Shaping a nanobody against ComK

A glutamate on one strand of the ComK protein from Selenomonas ruminantium offers its charged side chain to a nanobody, amid neighbours that are greasy, polar and basic. The structures and outcomes described here are all computed, and none has been measured.

Target sequence, possibly a single domain: MNEELRQNLCSGLAIEALYEKETGQGDFATCVIRGNGTVEIYPHCKVETALDMLAASRGMELSRLRRLRGRAQGNLRAHVDFYEISLRLLFMPVRYCKPFNSNHGAMVYVNVPRLRGVMEDGQGHTILQFFSGQELRVKESAATLRGKMTAGRELYYGRYIAQREDLRYVRLAIKRLQRLVEACL

Starting nanobody: QVQLQESGGGLVQAGGSLRLSCAASGRTSSIDSMGWFRQAPGKEREFVAAVGLSTGSTYYADSVKGRFTISRDNAKNTVFLQMNSLKPEDTAVYYCAGAGLGLNLRQENIVDYWGKGTQVTVSS

In silico complex, binder last:
């Protein structure tokens, strides 16, 4: 099961969220919301383990990131709650509703570029709305989440613009190489 | 514990219409989405339509888009499936389904509660 999760995380398929579901008798599963809105369920796997596996597949060790977040937490609100795993993988942790009555709140890890918006449910909870149309109920207030979304989107677009400028240089180098090849023919 | 009760199935001629109902009872606060799956003889059960009970967001299988409409009456914990322009290939047992955690139903593996099913038969 964990090997199947590792393979699927490395597949390059879009990810909207990672969350944890209690399956009964003290057991739990990691659930993955895909970009088409389907949910994959992986028994016997904590969501933080799945996040660590995803980061490792991109050459990143999250223990280092967690240490940096802890030191800067009081002073760097825009960066405190974001896991920058890759260009398309920018996760913000969100306090999850506790359907299994745990004394510790579980986190859902929301991929910022895939989150369309949030809506209050009229019962004191907030519904995350993803671009696939899939939804997920969470415990944080809509006002707090809109603030996190704004900060996350600013970070995402800053990274995206920087990456496009790097690709621009690569494209120019390719064009130069193509001209050199054509001149030798 | 949640119980789902379907009604409204029956026999109808091709091109006709039928309306299914599903009432939820018991611990209805544990349901965030309700919807419909169907199973034709010899085939796997497939998703038809779903609605989020808080958001009203709907999702339809491609095979029924434009012909079927799902709606809700939250005061009665009931969802409806209006089926128009019915075809013989819509013949199946239709199952009401419910899921928690805010998820909109799209697939069988996240269903927490099933109804017993109601037969819909579309004659040519």
């Amino acid at each position: 099961m964990n090997e199947e999760l590792r393979q699927n995380l490395c597949s390059g398929l879009a990810i909207e969220a990672l969350y944890e579901k209690e399956t009964g008798q003290g057991d739990f599963a990691t659930c993955v919301i895909r970009g088409n809105g389907t949910v994959e369920i992986y028994p016997h796997c904590k969501v933080e383990t799945a996040l660590d596996m995803l980061a490792a597949s991109r050459g990143m060790e999250l223990s280092r990131l967690r240490r940096l977040r802890g030191r800067a937490q009081g002073n760097l609100r825009a960066h405190v709650d974001f896991y920058e795993i890759s260009l398309r993988l920018l996760f913000m942790p969100v306090r999850y509703c506790k359907p299994f009555n745990s004394n510790h709140g579980a986190m859902v890890y929301v991929n910022v570029p895939r989150l369309r918006g949030v809506m209050e449910d009229g019962q004191g909870h907030t519904i995350l709305q993803f671009f696939s149309g899939q939804e997920l109920r969470v415990k944080e207030s809509a006002a707090t989440l809109r603030g996190k979304m704004t900060a996350g989107r600013e970070l995402y677009y800053g990274r995206y613009i920087a990456q496009r400028e790097d690709l621009r240089y690569v494209r120019l180098a390719i064009k130069r190489l193509q001209r050199l090849v054509e001149a030798c023919l | 514990q949640v119980q789902l009760q379907e009604s409204g199935g029956g026999l109808v001629q091709a091109g006709g219409s039928l309306r299914l109902s599903c009432a939820a009872s018991g611990r209805t606060s544990s349901i965030d989405s309700m919807g419909w799956f169907r199973q034709a003889p010899g085939k796997e059960r497939e998703f038809v339509a779903a609605v989020g009970l808080s958001t009203g967001s709907t999702y339809y299988a491609d095979s029924v888009k434009g012909r079927f409409t799902i709606s809700r009456d939250n005061a009665k914990n009931t969802v409806f499936l209006q089926m128009n322009s019915l075809k013989p290939e819509d013949t199946a047992v239709y199952y009401c389904a419910g899921a928690g955690l805010g998820l909109n139903l799209r697939q069988e593996n996240i269903v927490d509660y099933w109804g017993k099913g109601t037969q819909v038969t579309v004659s040519s």

Numbering is sequential along each chain, with no antibody scheme. Initially that glutamate, ComK Glu135, accepts hydrogen bonds from binder Thr55 and Ser57 in CDR2 and Asn104 in CDR3. The rest of CDR3 reaches ComK's strands around Val39, Arg137 and Lys21. Each step changes the binder and is compared with the baseline, the best design so far.

Q: What does p.Ser54Lys/p.Arg106Ser/p.Ile110Tyr do, across CDR2 and CDR3?

A: Computed binding drops sharply, and no reliable pose emerges. Ser54 only grazed ComK Asp121, but Arg106 hydrogen-bonded to the target backbone at Asn36 and Ser132, and Ile110 rested on ComK Val39. Serine lacks arginine's reach and tyrosine is bulkier than isoleucine, so either could contribute.

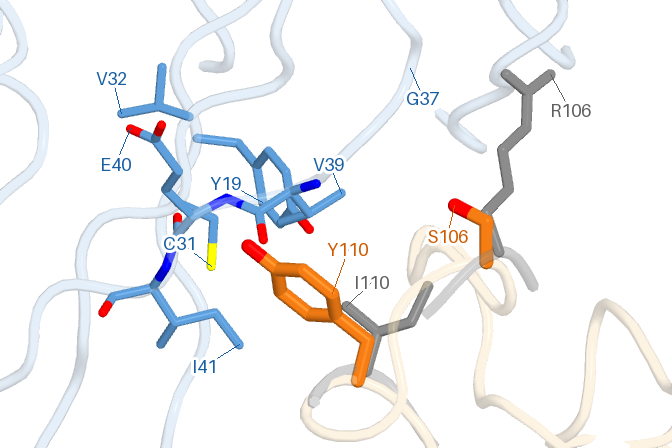
p.Ile110Tyr and p.Arg106Ser overlaid on the baseline pose near ComK Gly37, Val39 and Ile41, with old side chains gray, new ones orange and target residues blue. In every panel, a dashed line is a polar contact in that particular model; the text follows the consensus of the predictions, so the two can differ.

Q: How does p.Ser57Asn/p.Leu103Ile/p.Arg106Thr fare?

A: The modelled interaction gets weaker. Asn57 keeps the bond to ComK Glu135, though binder Thr55 loses its own. Ile103 still touches target Leu136 but leaves Gln134, and Thr106, probably too short, makes no lasting contact.

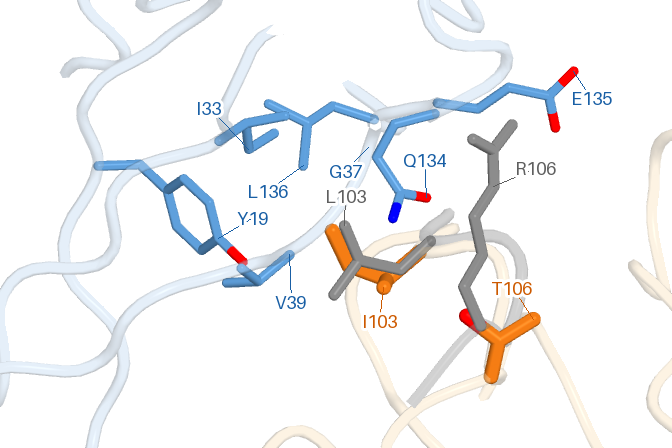
p.Leu103Ile and p.Arg106Thr with ComK Gly37, Gln134 and Leu136.

Q: What follows from p.Ser57Met/p.Leu101Lys/p.Leu103Phe?

A: This is a much poorer predicted binder, with no dependable placement. Methionine cannot replace Ser57's hydrogen bond to ComK Glu135. Lysine adds charge where Leu101 lay against target Tyr96, and phenylalanine may crowd Leu103's spot by target Gln134 and Leu136.

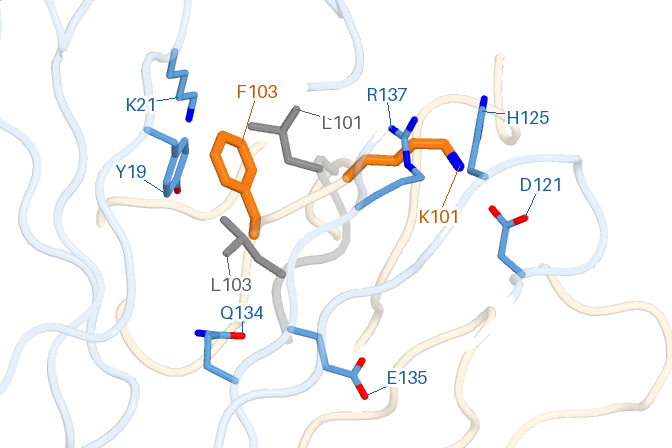
p.Leu103Phe and p.Leu101Lys overlaid on the baseline pose beside ComK Lys21, Gln134 and Arg137.

Q: What about p.Asp112Tyr, late in CDR3?

A: It is predicted to be strongly deleterious. Asp112 formed a salt bridge with ComK Lys21, and with a neutral ring there the complex becomes uncertain. As a lone change, it suggests that this spot suits a small acidic side chain.

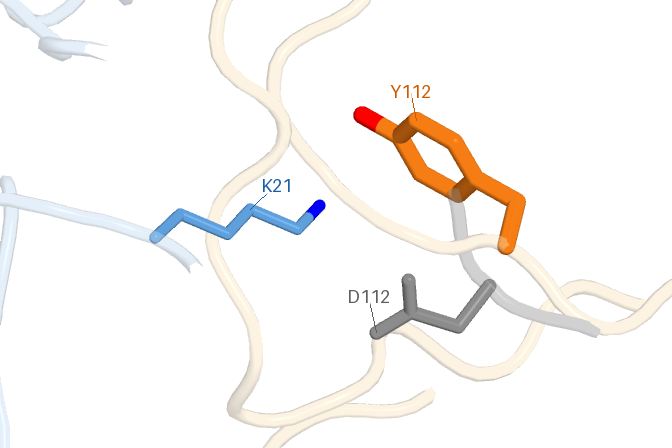
p.Asp112Tyr overlaid on the baseline pose next to ComK Lys21.

Q: Where does p.Ser57Asn/p.Gly102Asp/p.Leu103Phe lead?

A: Computed binding goes far down, leaving no trustworthy pose. Asn57 could still bond to ComK Glu135 in step 2, so suspicion falls more on CDR3. Aspartate puts a like charge near that glutamate, which Gly102 only brushed, and Phe103 again adds bulk.

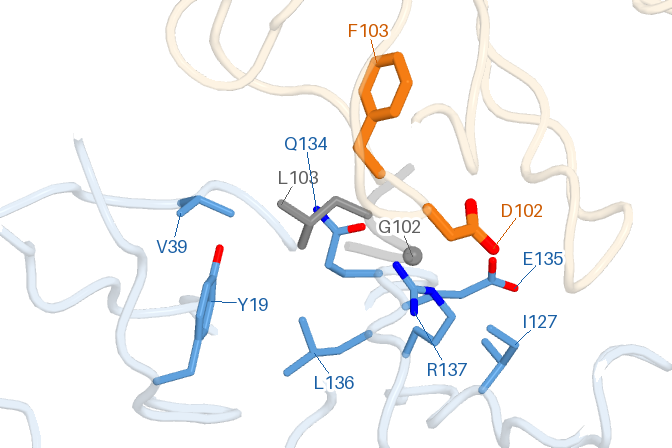
p.Leu103Phe and p.Gly102Asp overlaid on the baseline pose by ComK Glu135, Leu136 and Arg137.

Q: What is the effect of p.Ser57Ala/p.Arg106Ser/p.Gln107Met?

A: The modelled interaction gets much weaker, with no settled arrangement. Ser57 bonded to ComK Glu135, Arg106 to the target backbone, and Gln107 to the backbone of target Val39 while lying against Thr38 and Val39. Losing these polar groups together plausibly removes what aligns the loops.

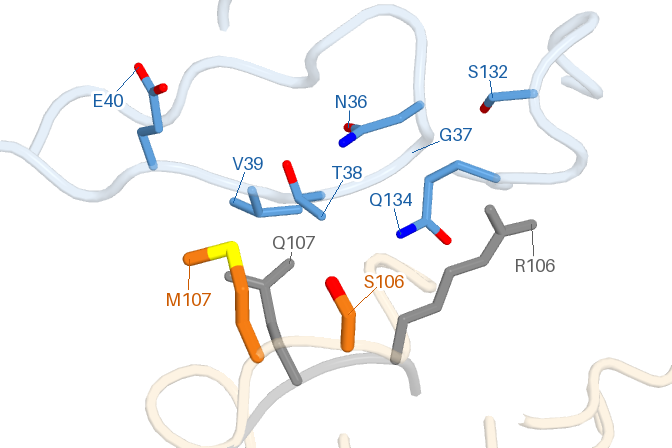
p.Arg106Ser and p.Gln107Met overlaid on the baseline pose near ComK Asn36, Thr38 and Val39.

Q: How does the design respond to p.Asp32Glu/p.Leu101Met/p.Arg106Tyr, in CDR1 and CDR3?

A: It becomes a far poorer predicted binder and cannot be placed with confidence. Glutamate keeps the charge that paired Asp32 with ComK Arg137, and methionine stays greasy like Leu101. Trading Arg106's flexible hydrogen-bond donor for a ring is the most drastic change, though its share is unknown.

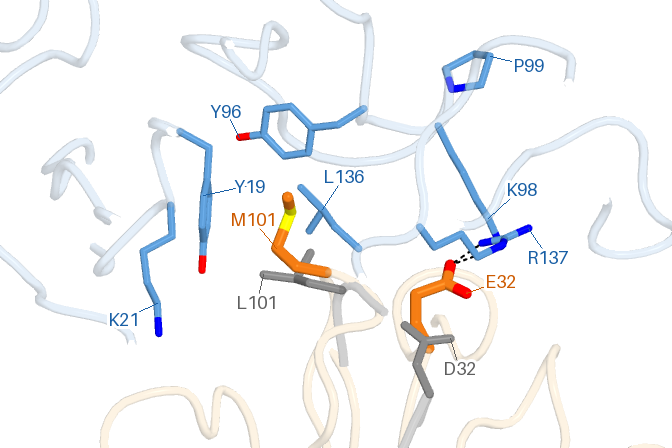
p.Leu101Met and p.Asp32Glu with ComK Tyr96, Lys98 and Arg137.

Q: What does p.Ile110Ser do in CDR3?

A: Computed binding goes down. Ile110 packed against ComK Val39, whereas serine only skims Val39 and Lys21. A small polar side chain apparently leaves this hydrophobic patch poorly covered.

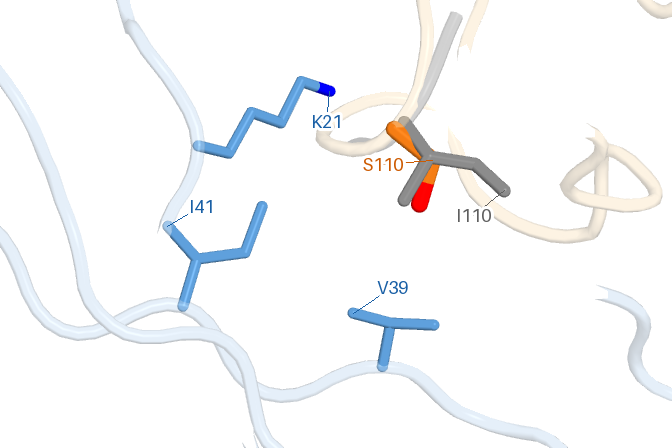
p.Ile110Ser with ComK Lys21, Val39 and Ile41.

Q: What comes of p.Ser57His/p.Gly102Arg/p.Asn109Thr?

A: The combination is predicted to be deleterious. Arg102 gains a salt bridge with ComK Glu135 and packs against target Ile127 and Leu136. Thr109 keeps Asn109's bond to the target Val39 backbone and adds contacts with Lys21 and Ile41. However, His57 and binder Thr55 lose hold of Glu135, and Thr55 leaves ComK Met119. New contacts evidently need not add up to a better design.

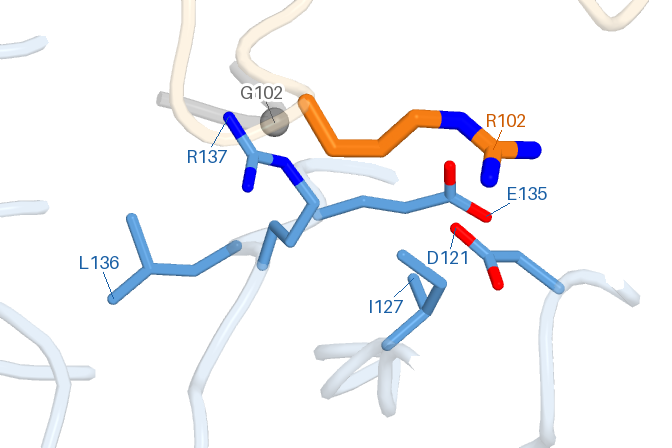
p.Gly102Arg with ComK Ile127, Glu135 and Leu136.

Q: And p.Ser54Asp/p.Gly102Tyr/p.Ile110Tyr?

A: The modelled interaction weakens greatly, and no convincing pose remains. Asp54 may repel ComK Asp121, which serine merely grazed. The tyrosines may be too large for Gly102's space beside target Leu136 and Ile110's seat on target Val39.

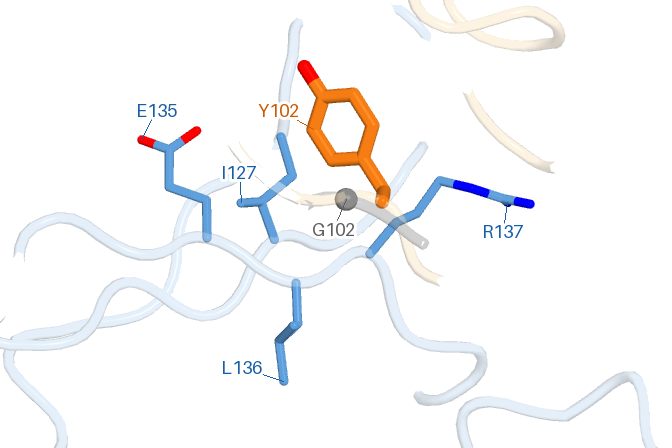
p.Gly102Tyr with ComK Ile127, Glu135, Leu136 and Arg137.

Q: How does p.Asn109Tyr turn out in CDR3?

A: Computed binding falls steeply, with no reliable complex. Asn109 hydrogen-bonded to the backbone of ComK Val39, as threonine did in step 9. A large ring probably cannot fit so close to the strand.

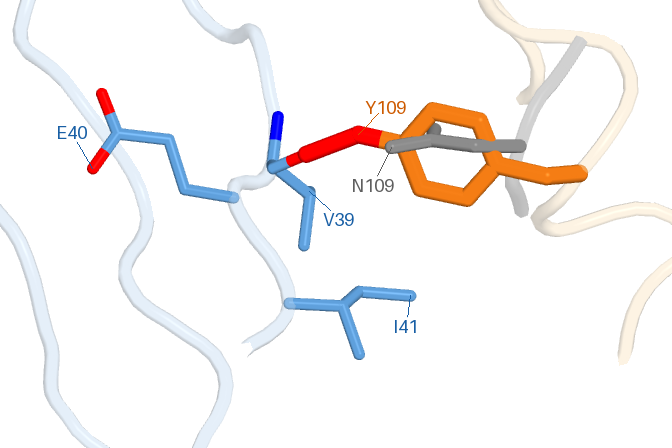
p.Asn109Tyr with ComK Val39, Glu40 and Ile41.

Q: What happens with p.Thr55Glu/p.Asn104Met/p.Arg106Lys?

A: The result is a much poorer predicted binder whose pose is unresolved. Thr55 and Asn104 both bonded to ComK Glu135, which glutamate would likely repel and methionine cannot satisfy. Lysine keeps Arg106's charge but lacks its broad hydrogen-bonding tip.

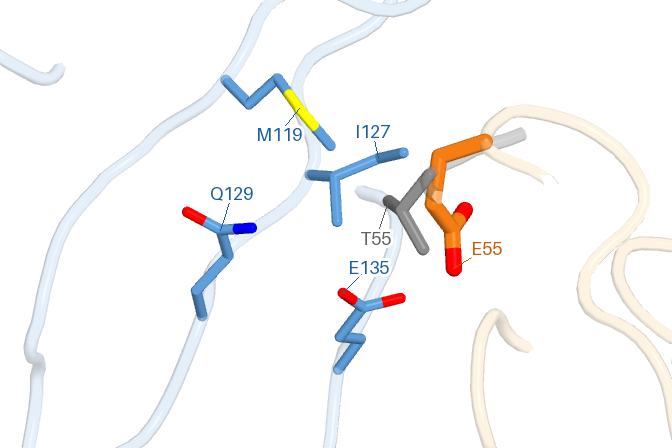
p.Thr55Glu with ComK Met119, Ile127 and Glu135.

Q: What does p.Gly100Val/p.Leu101Gly/p.Gly102Thr do within CDR3?

A: The modelled interaction gets stronger, and this becomes the baseline. Val100 brushes ComK Lys21, and Thr102 packs against target Gln134. Gly101 gives up target Tyr96 but keeps the backbone bond to Arg137. Binder Leu103 now meets ComK Ile127 and pairs backbone to backbone with Glu135, while binder Tyr59 replaces Thr55 and Ser57 in bonding to that glutamate. Moving the flexible glycine may let the loop fit the strand better, but no one change can be credited.

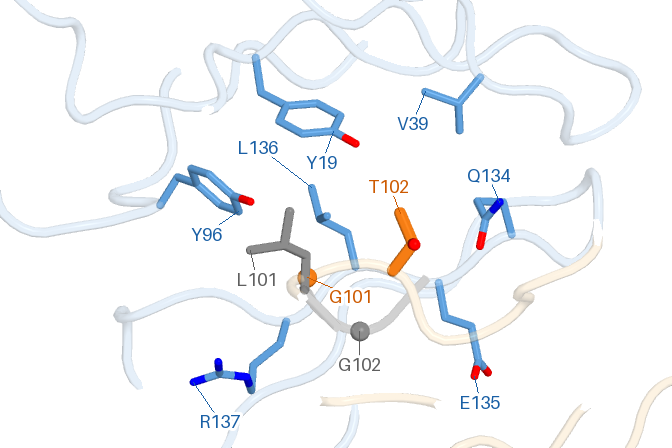
p.Leu101Gly and p.Gly102Thr with ComK Tyr96, Gln134 and Arg137.

Q: From there, how does p.Ser54Trp/p.Thr102Gln/p.Asn104Leu fare?

A: Computed binding goes down, so the baseline stands. Trp54 extends from ComK Asp121 to Gln123 and His125, Gln102 shifts from target Gln134 to Arg137, and Leu104 loses asparagine's bond to the target Gly133 backbone. Binder Thr55 and Ser57 regain Glu135, but Tyr59's bond and the backbone pairing of binder Gly101 and Leu103 disappear. That pairing may matter more than the added surface.

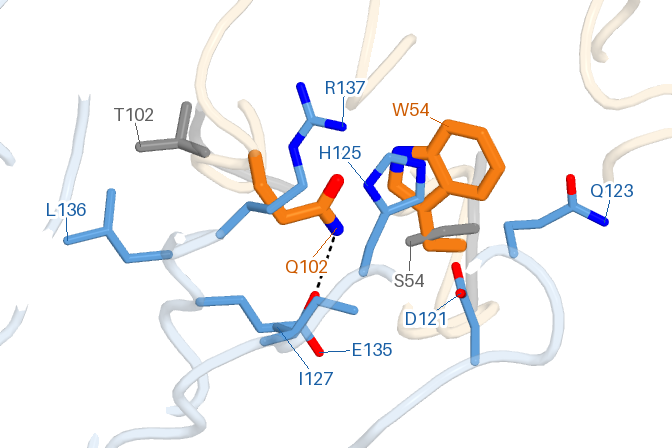
p.Thr102Gln and p.Ser54Trp with ComK Asp121, Gln123, His125 and Arg137.

Q: What about p.Ala99Val, near the start of CDR3?

A: It is predicted to be beneficial and is kept. Neither alanine nor valine steadily touches ComK, so the effect seems indirect, perhaps through bracing the loop. Binder Ser30 and Asp32 gain a backbone hydrogen bond and a salt bridge, respectively, with target Lys98, and Val100 gains a backbone bond to target Lys21. Asp32's packing and Gly101's backbone bond with target Arg137 are lost.

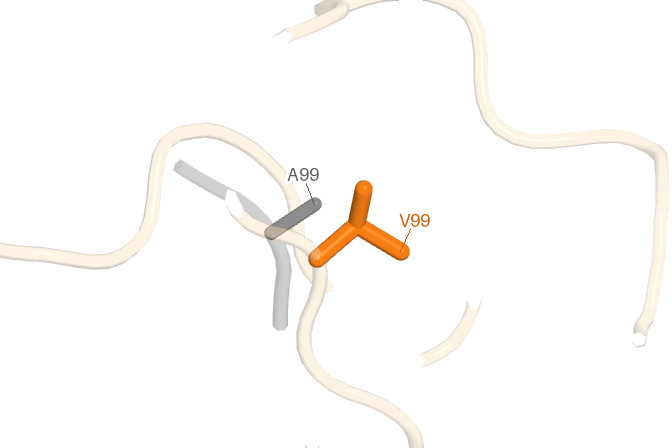
p.Ala99Val, with no target residue close enough to be drawn.

The best design overall carries p.Ala99Val/p.Gly100Val/p.Leu101Gly/p.Gly102Thr. It is a far better predicted binder than the start, with a confidently modelled interface.

Final nanobody: QVQLQESGGGLVQAGGSLRLSCAASGRTSSIDSMGWFRQAPGKEREFVAAVGLSTGSTYYADSVKGRFTISRDNAKNTVFLQMNSLKPEDTAVYYCAGVVGTLNLRQENIVDYWGKGTQVTVSS

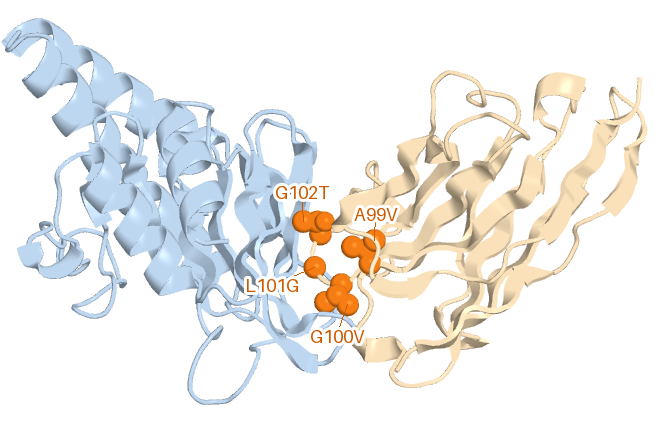
The whole final complex, with ComK pale blue, the binder pale orange and the side chains that differ from the start as orange spheres.

The predictions favor a CDR3 that hydrogen-bonds along ComK's strands. Binder Leu103 pairs with the backbone of target Glu135, and polar Asn104, Arg106, Gln107 and Asn109 reach the target backbone at Gly133, Asn36 and Val39. They also favor acids at binder positions 32 and 112, facing ComK Lys98, Arg137 and Lys21. Medium-sized side chains cover the hydrophobic patches: binder Ile110 on target Val39 and Ile41, Leu103 and Thr55 on target Ile127, and Thr102 on target Tyr19 and Ile33. Val99, Val100 and Gly101 appear to shape the binder's loop.

On the evidence of lone changes, the predictions disfavor tyrosine at binder position 109 or 112 and serine at 110. Less certainly, since these came only in combinations, they argue against replacing Arg106, putting aromatic rings at 102, 103 or 110, or bringing acids close to ComK Glu135.